Scientist: How does a binder grip a surface where small hydrophobic patches lie among charged side chains and exposed backbone? That is the problem posed by this site on a bacterial adenine phosphoribosyltransferase. The binder is a nanobody, and both chains are numbered sequentially.

Target: MDLKKNIGIFADFPKAGISFKDINSLILNPKAFRYAIDEMAKVAKALDANIVVIPEARGYIFGTPLAYLIGAGLVPVRKPGKLPGEVTSESYDLEYGSNIVEIQKDAIKPGDRVIIVDDLLATGGTMMAATKLIENLGGEISGIITLIELTELGGRELLKDYFVHSIVTYPY

Starting binder: QVQLQESGGGLVQAGGSLRLSCAASGNTEGVFVYGWYRQAPGKEREFVAGITFFGPIYADSVKGRFTISRDNAKNTVYLQMNSLKPEDTAVYYCAAFQRGKKKTYWGQGTQVTVSS

The two are predicted to dock like this:
Amino acid sequence: MDLKKNIGIFADFPKAGISFKDINSLILNPKAFRYAIDEMAKVAKALDANIVVIPEARGYIFGTPLAYLIGAGLVPVRKPGKLPGEVTSESYDLEYGSNIVEIQKDAIKPGDRVIIVDDLLATGGTMMAATKLIENLGGEISGIITLIELTELGGRELLKDYFVHSIVTYPY
Amino acid sequence: QVQLQESGGGLVQAGGSLRLSCAASGNTEGVFVYGWYRQAPGKEREFVAGITFFGPIYADSVKGRFTISRDNAKNTVYLQMNSLKPEDTAVYYCAAFQRGKKKTYWGQGTQVTVSS
């Protein structure tokens, strides 16, 4: 199945210079959505993960059904103030500042085999912050799986020490 | 440390086949993925195929044409490349991902050139 036929491309949205990849048509189409999840599951099973970490919010769309299919636990990474209990945090840089993400301290145990799942790999900043959160808790990163990769944005190079797999790619 | 040595590259006409080999040596305990990557001039290094204990993983661009396999007795990973196209021209690198390490191990690369 050609998943790109189910991904909308919107020039200059939400800002000038952005080529927005819209997954809403993909997730609405039950055959395309199932196919995308099944392809991600093949990779996830090869990586033997027991924990799926999902960055909010669009990581939830793909990581949740994936965790269910492979029999793994599911752990969100969220913006500050969203998770209760004790958290640990990491920052990453943006064009106009930095963002912080958090994980609950008791969510990852030493020796957990973790995959990180998201809809898009662009510059890789959110993903790199998530890897640090997991490793600081003693988790082992088995891999990073995304639906889409924007290959010219450098996220794969930032993450060169991790196994990274994307289902479809665009230059930008 | 893991040491990786690629072989089997060369010049081939479009539609042809090549088999790449990656011999792994040193402390390979805990390697959970062996991968093949490629880099064409002026382009980013891209994933081609990977193999774990639980099976293979392929980039979409090579599915149905390339097959990754492993001979555990020889500690060698193979990439069988069929129906080669000019866009497959690149330096092919073997990589190893080892648990508990914050470092990917790379081979030296082997050139594959596909002429039209």

Colleague: The structures and outcomes I describe are unverified predictions from a structural model, not measurements. Each round mutates the parent, meaning the best design so far.

Scientist: Tell me whether F32T, in CDR1, affects how the binder binds the target.

Colleague: It seems to: predicted binding weakens sharply. Binder F32 rests against target S142, whereas threonine makes no lasting contact, perhaps because it is too short. CDR3 also loses backbone hydrogen bonds to target E140 and D161.

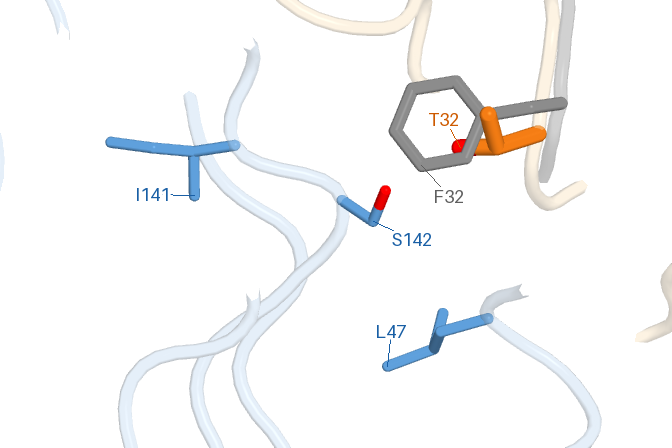
Binder F32T near target L47, I141 and S142, with the old side chain gray, the new one orange and target residues blue. Throughout, dashed lines are the polar contacts of just the one model drawn; the text goes by what most predictions agree on, which may be fewer bonds.

Scientist: Does I57W in CDR2, with F97T in CDR3, reduce affinity?

Colleague: Yes, predicted affinity falls steeply. In the parent, I57 lies against target V43, A46, F163 and H165, and F97 against Y162 and F163. The variant cannot be placed reliably, so crowding by tryptophan and loss of the ring at 97 are only possible explanations.

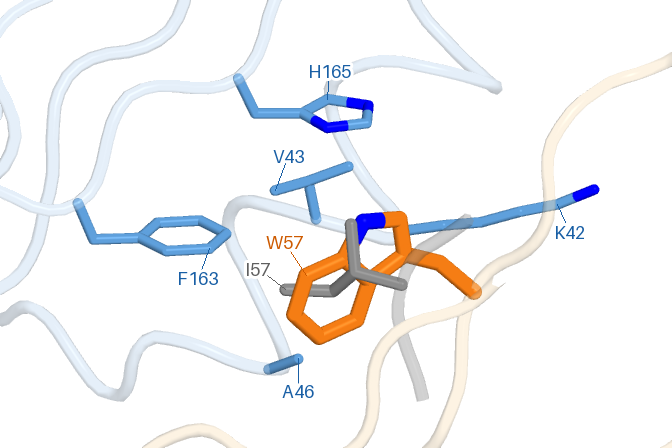
Binder I57W beside target K42, V43, A46, F163 and H165.

Scientist: Does the variant with V33I in CDR1 and A59Q in CDR2 enhance binding?

Colleague: No, predicted binding is essentially unaltered. Isoleucine keeps valine's contact with target F163 and also reaches L47, while neither residue at 59 engages the target. The parent stays.

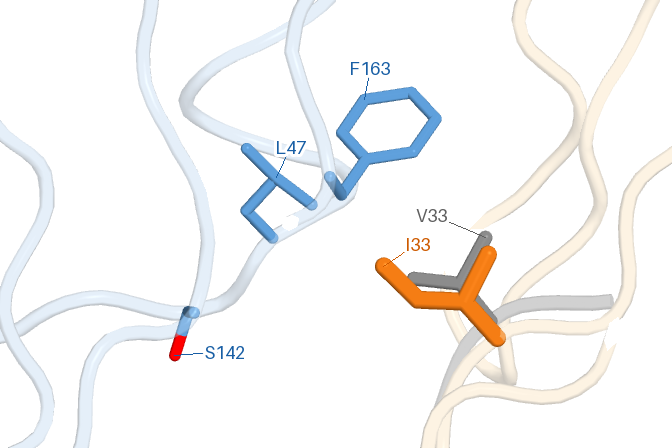
Binder V33I beside target L47, S142 and F163.

Scientist: Tell me whether V33L, with T104A in CDR3, affects binding.

Colleague: It seems to: modelled binding improves, and this becomes the parent. Leucine still meets target F163. Alanine gives up threonine's side-chain hydrogen bonds to the backbone of target K160 and D161, but keeps its own backbone bond to D161 and nestles against it. Binder F97 now touches D161 too. The fit may be closer, though neither mutation can be credited alone.

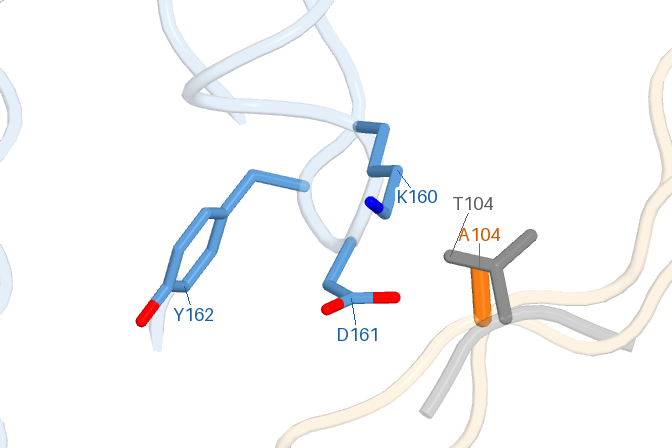
Binder T104A beside target K160, D161 and Y162.

Scientist: Does L33M, with K102R in CDR3, reduce affinity?

Colleague: Yes, computed affinity drops heavily. Methionine keeps the contact with target F163, and arginine turns lysine's contact with E135 into a salt bridge. However, binder R99 loses its hydrogen bond to target S142, and A104 its backbone bond to D161. An exposed salt bridge competes with water and may repay little of that.

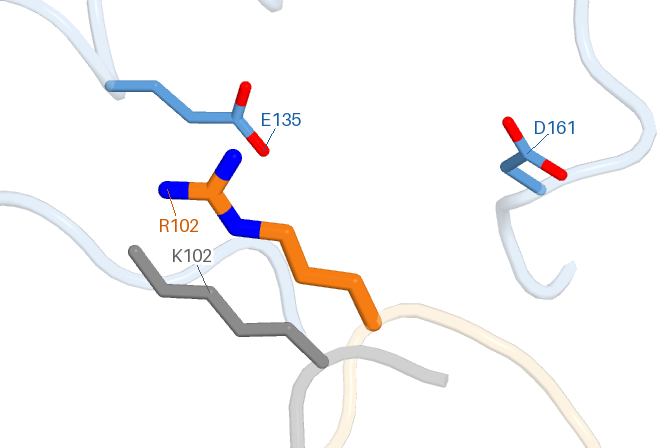
Binder K102R near target E135 and D161, with the old binder laid onto the new pose.

Scientist: Does the F97Y variant enhance binding?

Colleague: No, it is expected to bind about equally, so the parent stays. Tyrosine keeps the ring against target Y162 and F163, but the contact with D161 goes, as does binder A104's backbone bond. The aromatic ring is probably what counts here.

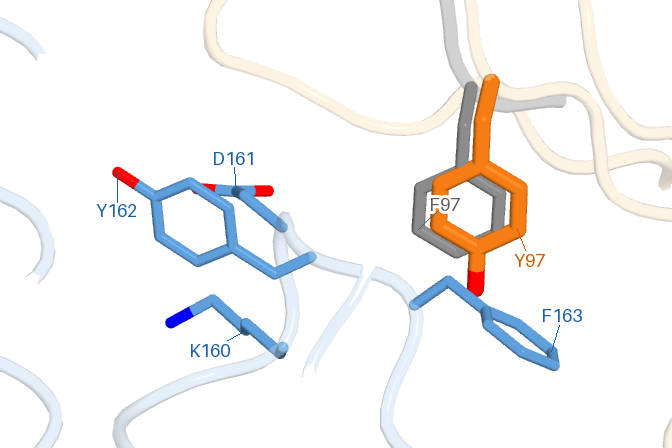
Binder F97Y beside target K160, D161, Y162 and F163.

Scientist: Tell me whether F32Y with I57L affects binding.

Colleague: It seems to: predicted binding weakens. Tyrosine stays against target S142 and adds a hydrogen bond to the backbone of I141, while leucine meets V43, A46 and F163, just as isoleucine does. Binder K102 gains a salt bridge to target E135, and A104 loses its backbone bond. That bond also goes with F97Y at no evident cost, so the contacts don't really explain the decline.

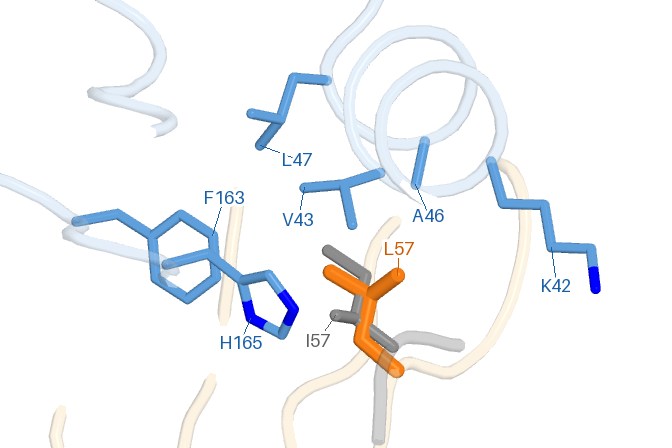
Binder I57L among target K42, V43, A46, L47, F163 and H165.

Scientist: Does T52P in CDR2, with K102Y, reduce affinity?

Colleague: Yes, modelled affinity decreases greatly. Proline still touches target A46 but cannot replace threonine's hydrogen bond to its backbone, and binder I57 slips off A46. Tyrosine at 102 loses touch with target E135, and A104's backbone bond goes too. A disturbed CDR2 is plausible, but the two mutations can't be separated.

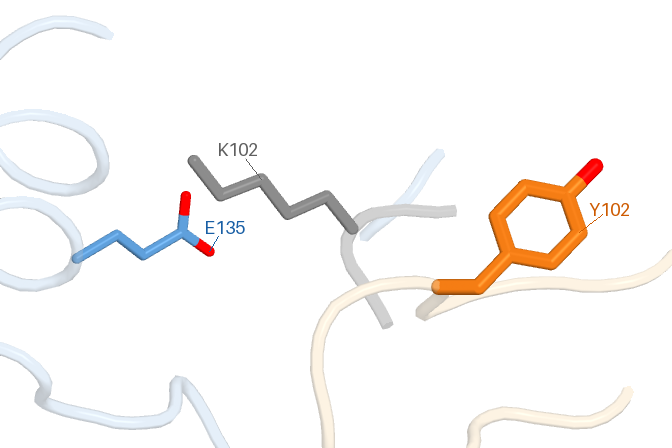
Binder K102Y near target E135.

Scientist: Does the variant with G100F and K102G, both in CDR3, enhance binding?

Colleague: Yes, it is predicted to, and it becomes the parent. Position 100 trades a backbone hydrogen bond to target E140 for a ring lying against that residue. At 102, a backbone bond to E135 replaces lysine's contact. Binder R99 now touches target E140 and F32 reaches L47, though F97 leaves D161. Moving the glycine may let the loop settle differently.

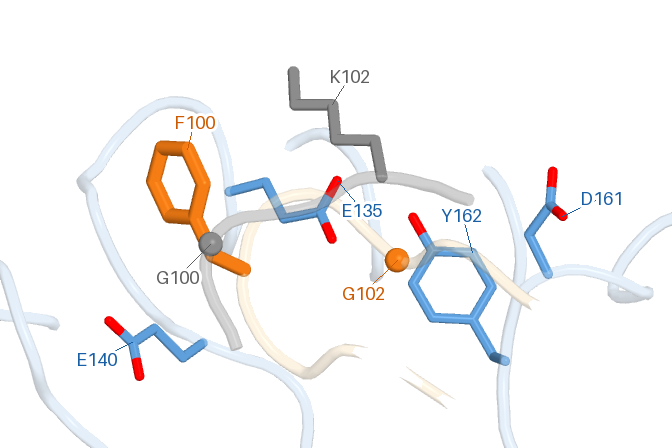
Binder K102G and G100F near target E135, E140, D161 and Y162.

Scientist: Tell me whether K101P, between those two, affects binding.

Colleague: It seems to: computed binding improves, and we carry it forward. Lysine and proline both merely graze target E135, but their neighbours gain. Binder R99 forms a backbone-to-backbone hydrogen bond with target I141, and F100 spreads onto E135 and G138, although framework F47 leaves H165. Proline restricts the backbone, so it probably holds the loop in a shape that suits this surface.

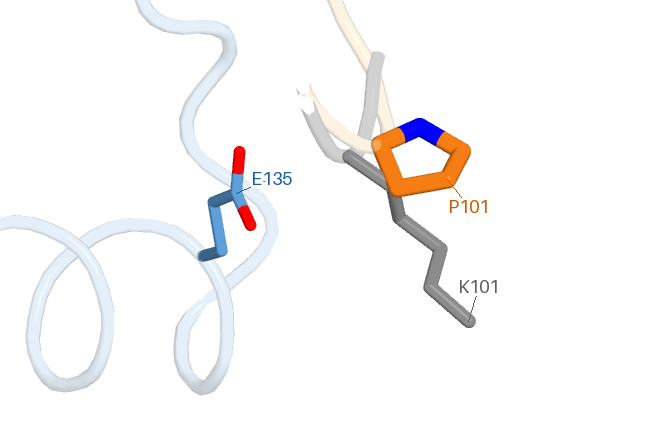
Binder K101P near target E135.

Scientist: Does A104L reduce affinity?

Colleague: Yes, predicted affinity decreases. Leucine still touches target D161 but loses alanine's backbone bond to it, and binder R99 loses its bond to I141. The larger side chain may nudge CDR3 out of alignment.

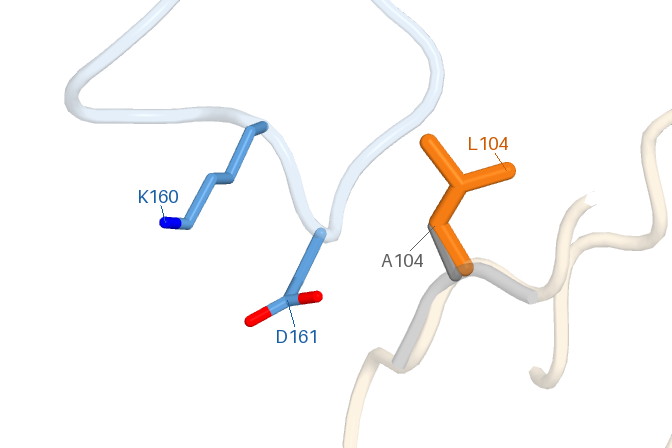
Binder A104L beside target K160 and D161.

Scientist: Does the T52G and I57P variant enhance binding?

Colleague: No, it greatly reduces predicted binding, and no dependable arrangement of the complex emerges. Glycine removes the hydroxyl that bonds to target A46, and proline replaces the side chain covering V43, A46 and F163. Either could also distort CDR2.

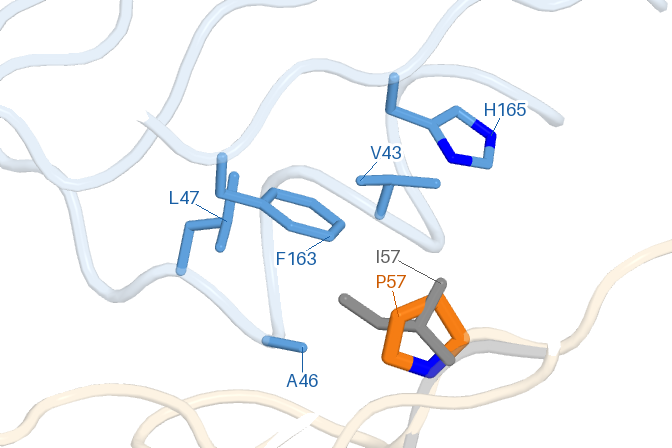
Binder I57P near target V43, A46, L47, F163 and H165, with the variant laid onto the earlier design's pose.

Scientist: Tell me whether F100K with G102Y affects binding.

Colleague: It doesn't appear to in the model, so the parent stays. Lysine forms a salt bridge with target E140 but gives up the ring's contacts with E135 and G138. Tyrosine exchanges glycine's backbone bond for contacts with E135, I141 and Y162 and a hydrogen bond to the I141 backbone. Binder R99 leaves target R113 and E140. Gains and losses may cancel. Since tyrosine at 102 makes no steady contact in the earlier parent, its role seems to depend on the surrounding sequence.

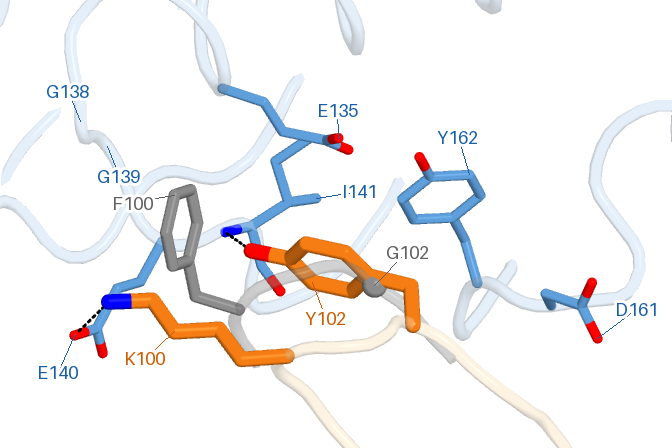
Binder G102Y and F100K near target E135, G138, G139, E140, I141, D161 and Y162.

Scientist: Does K103R with A104R, both in CDR3, reduce affinity?

Colleague: Yes, expected affinity decreases. Position 103 keeps its backbone pairing with target D161. Arginine at 104 touches K160 and D161 and bonds to the K160 backbone, but loses alanine's backbone bond to D161. Bulk may again be the difficulty, or positive charge near target K160.

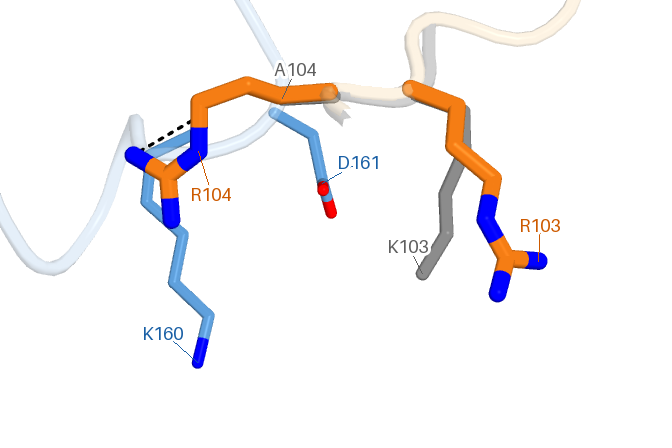
Binder A104R and K103R beside target K160 and D161.

Scientist: Does the I57R and A104W variant enhance binding?

Colleague: No, predicted binding is far weaker, and the binder's position becomes uncertain. Arginine brings charge to isoleucine's hydrophobic patch on target V43, A46 and F163, while tryptophan adds bulk where alanine sits against D161. Either could be responsible.

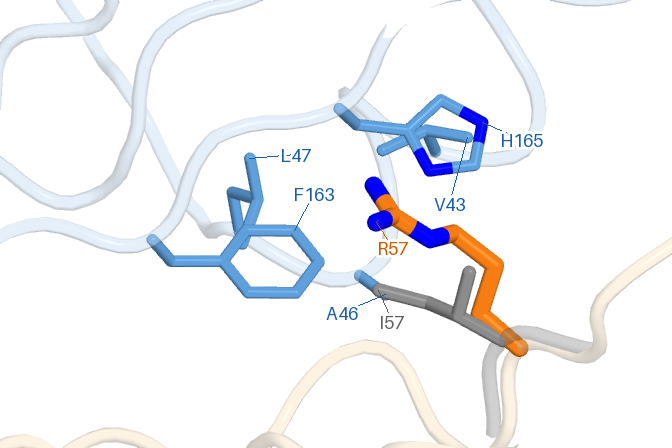
Binder I57R near target V43, A46, L47, F163 and H165, with the variant laid onto the earlier design's pose.

Scientist: Tell me whether F54W with P56R, both in CDR2, affects binding.

Colleague: It doesn't appear to change predicted binding. Tryptophan lies against target A46 and D48, as phenylalanine does. Arginine only brushes A46, where proline has no steady contact. Binder R99 gains a salt bridge to target E140 without evident benefit, and the parent stays.

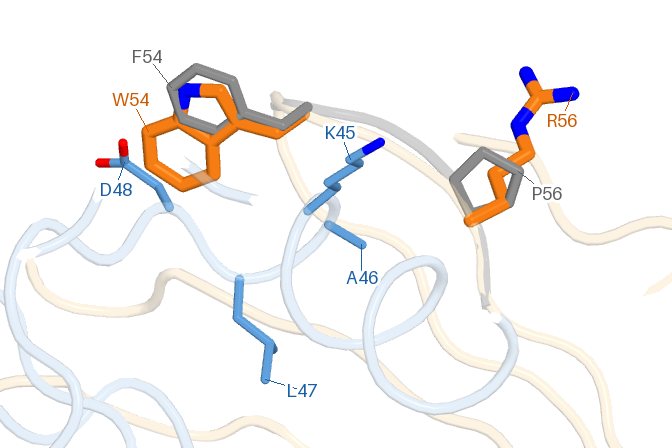
Binder F54W and P56R near target K45, A46, L47 and D48.

Scientist: Which design is best overall?

Colleague: The one carrying V33L, G100F, K101P, K102G and T104A. Its interface is modelled with confidence, and it is predicted to bind far better than the starting binder.

Final binder: QVQLQESGGGLVQAGGSLRLSCAASGNTEGVFLYGWYRQAPGKEREFVAGITFFGPIYADSVKGRFTISRDNAKNTVYLQMNSLKPEDTAVYYCAAFQRFPGKAYWGQGTQVTVSS

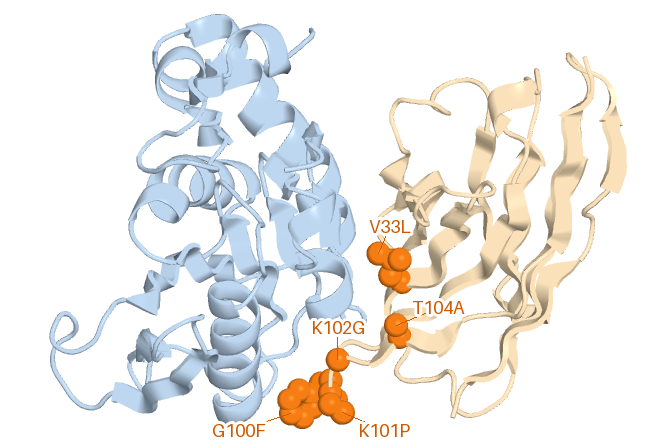
The whole final complex, with the target pale blue, the binder pale orange and side chains that differ from the start as orange spheres.

Scientist: So what does this target want from a binder?

Colleague: The predictions favor hydrophobic cover around target F163, supplied by binder L33, F47, I57 and an aromatic ring at 97. They also favor F32 against target S142, T52 bonding to the A46 backbone, and an aromatic residue at 54. Every variant that replaces I57 or T52 fares worse, though each carries a second mutation.

In CDR3, they favor a shape that lets the backbone make hydrogen bonds: binder R99 to target I141, G102 to E135, and K103 and A104 to D161. That goes with proline at 101, a small residue at 104, and F100 lying across target E135, G138 and E140, although K100 with Y102 does about as well.

They argue against shrinking 32 to threonine, enlarging 104, or assuming that an extra salt bridge will help, since no variant that gains one beats its parent.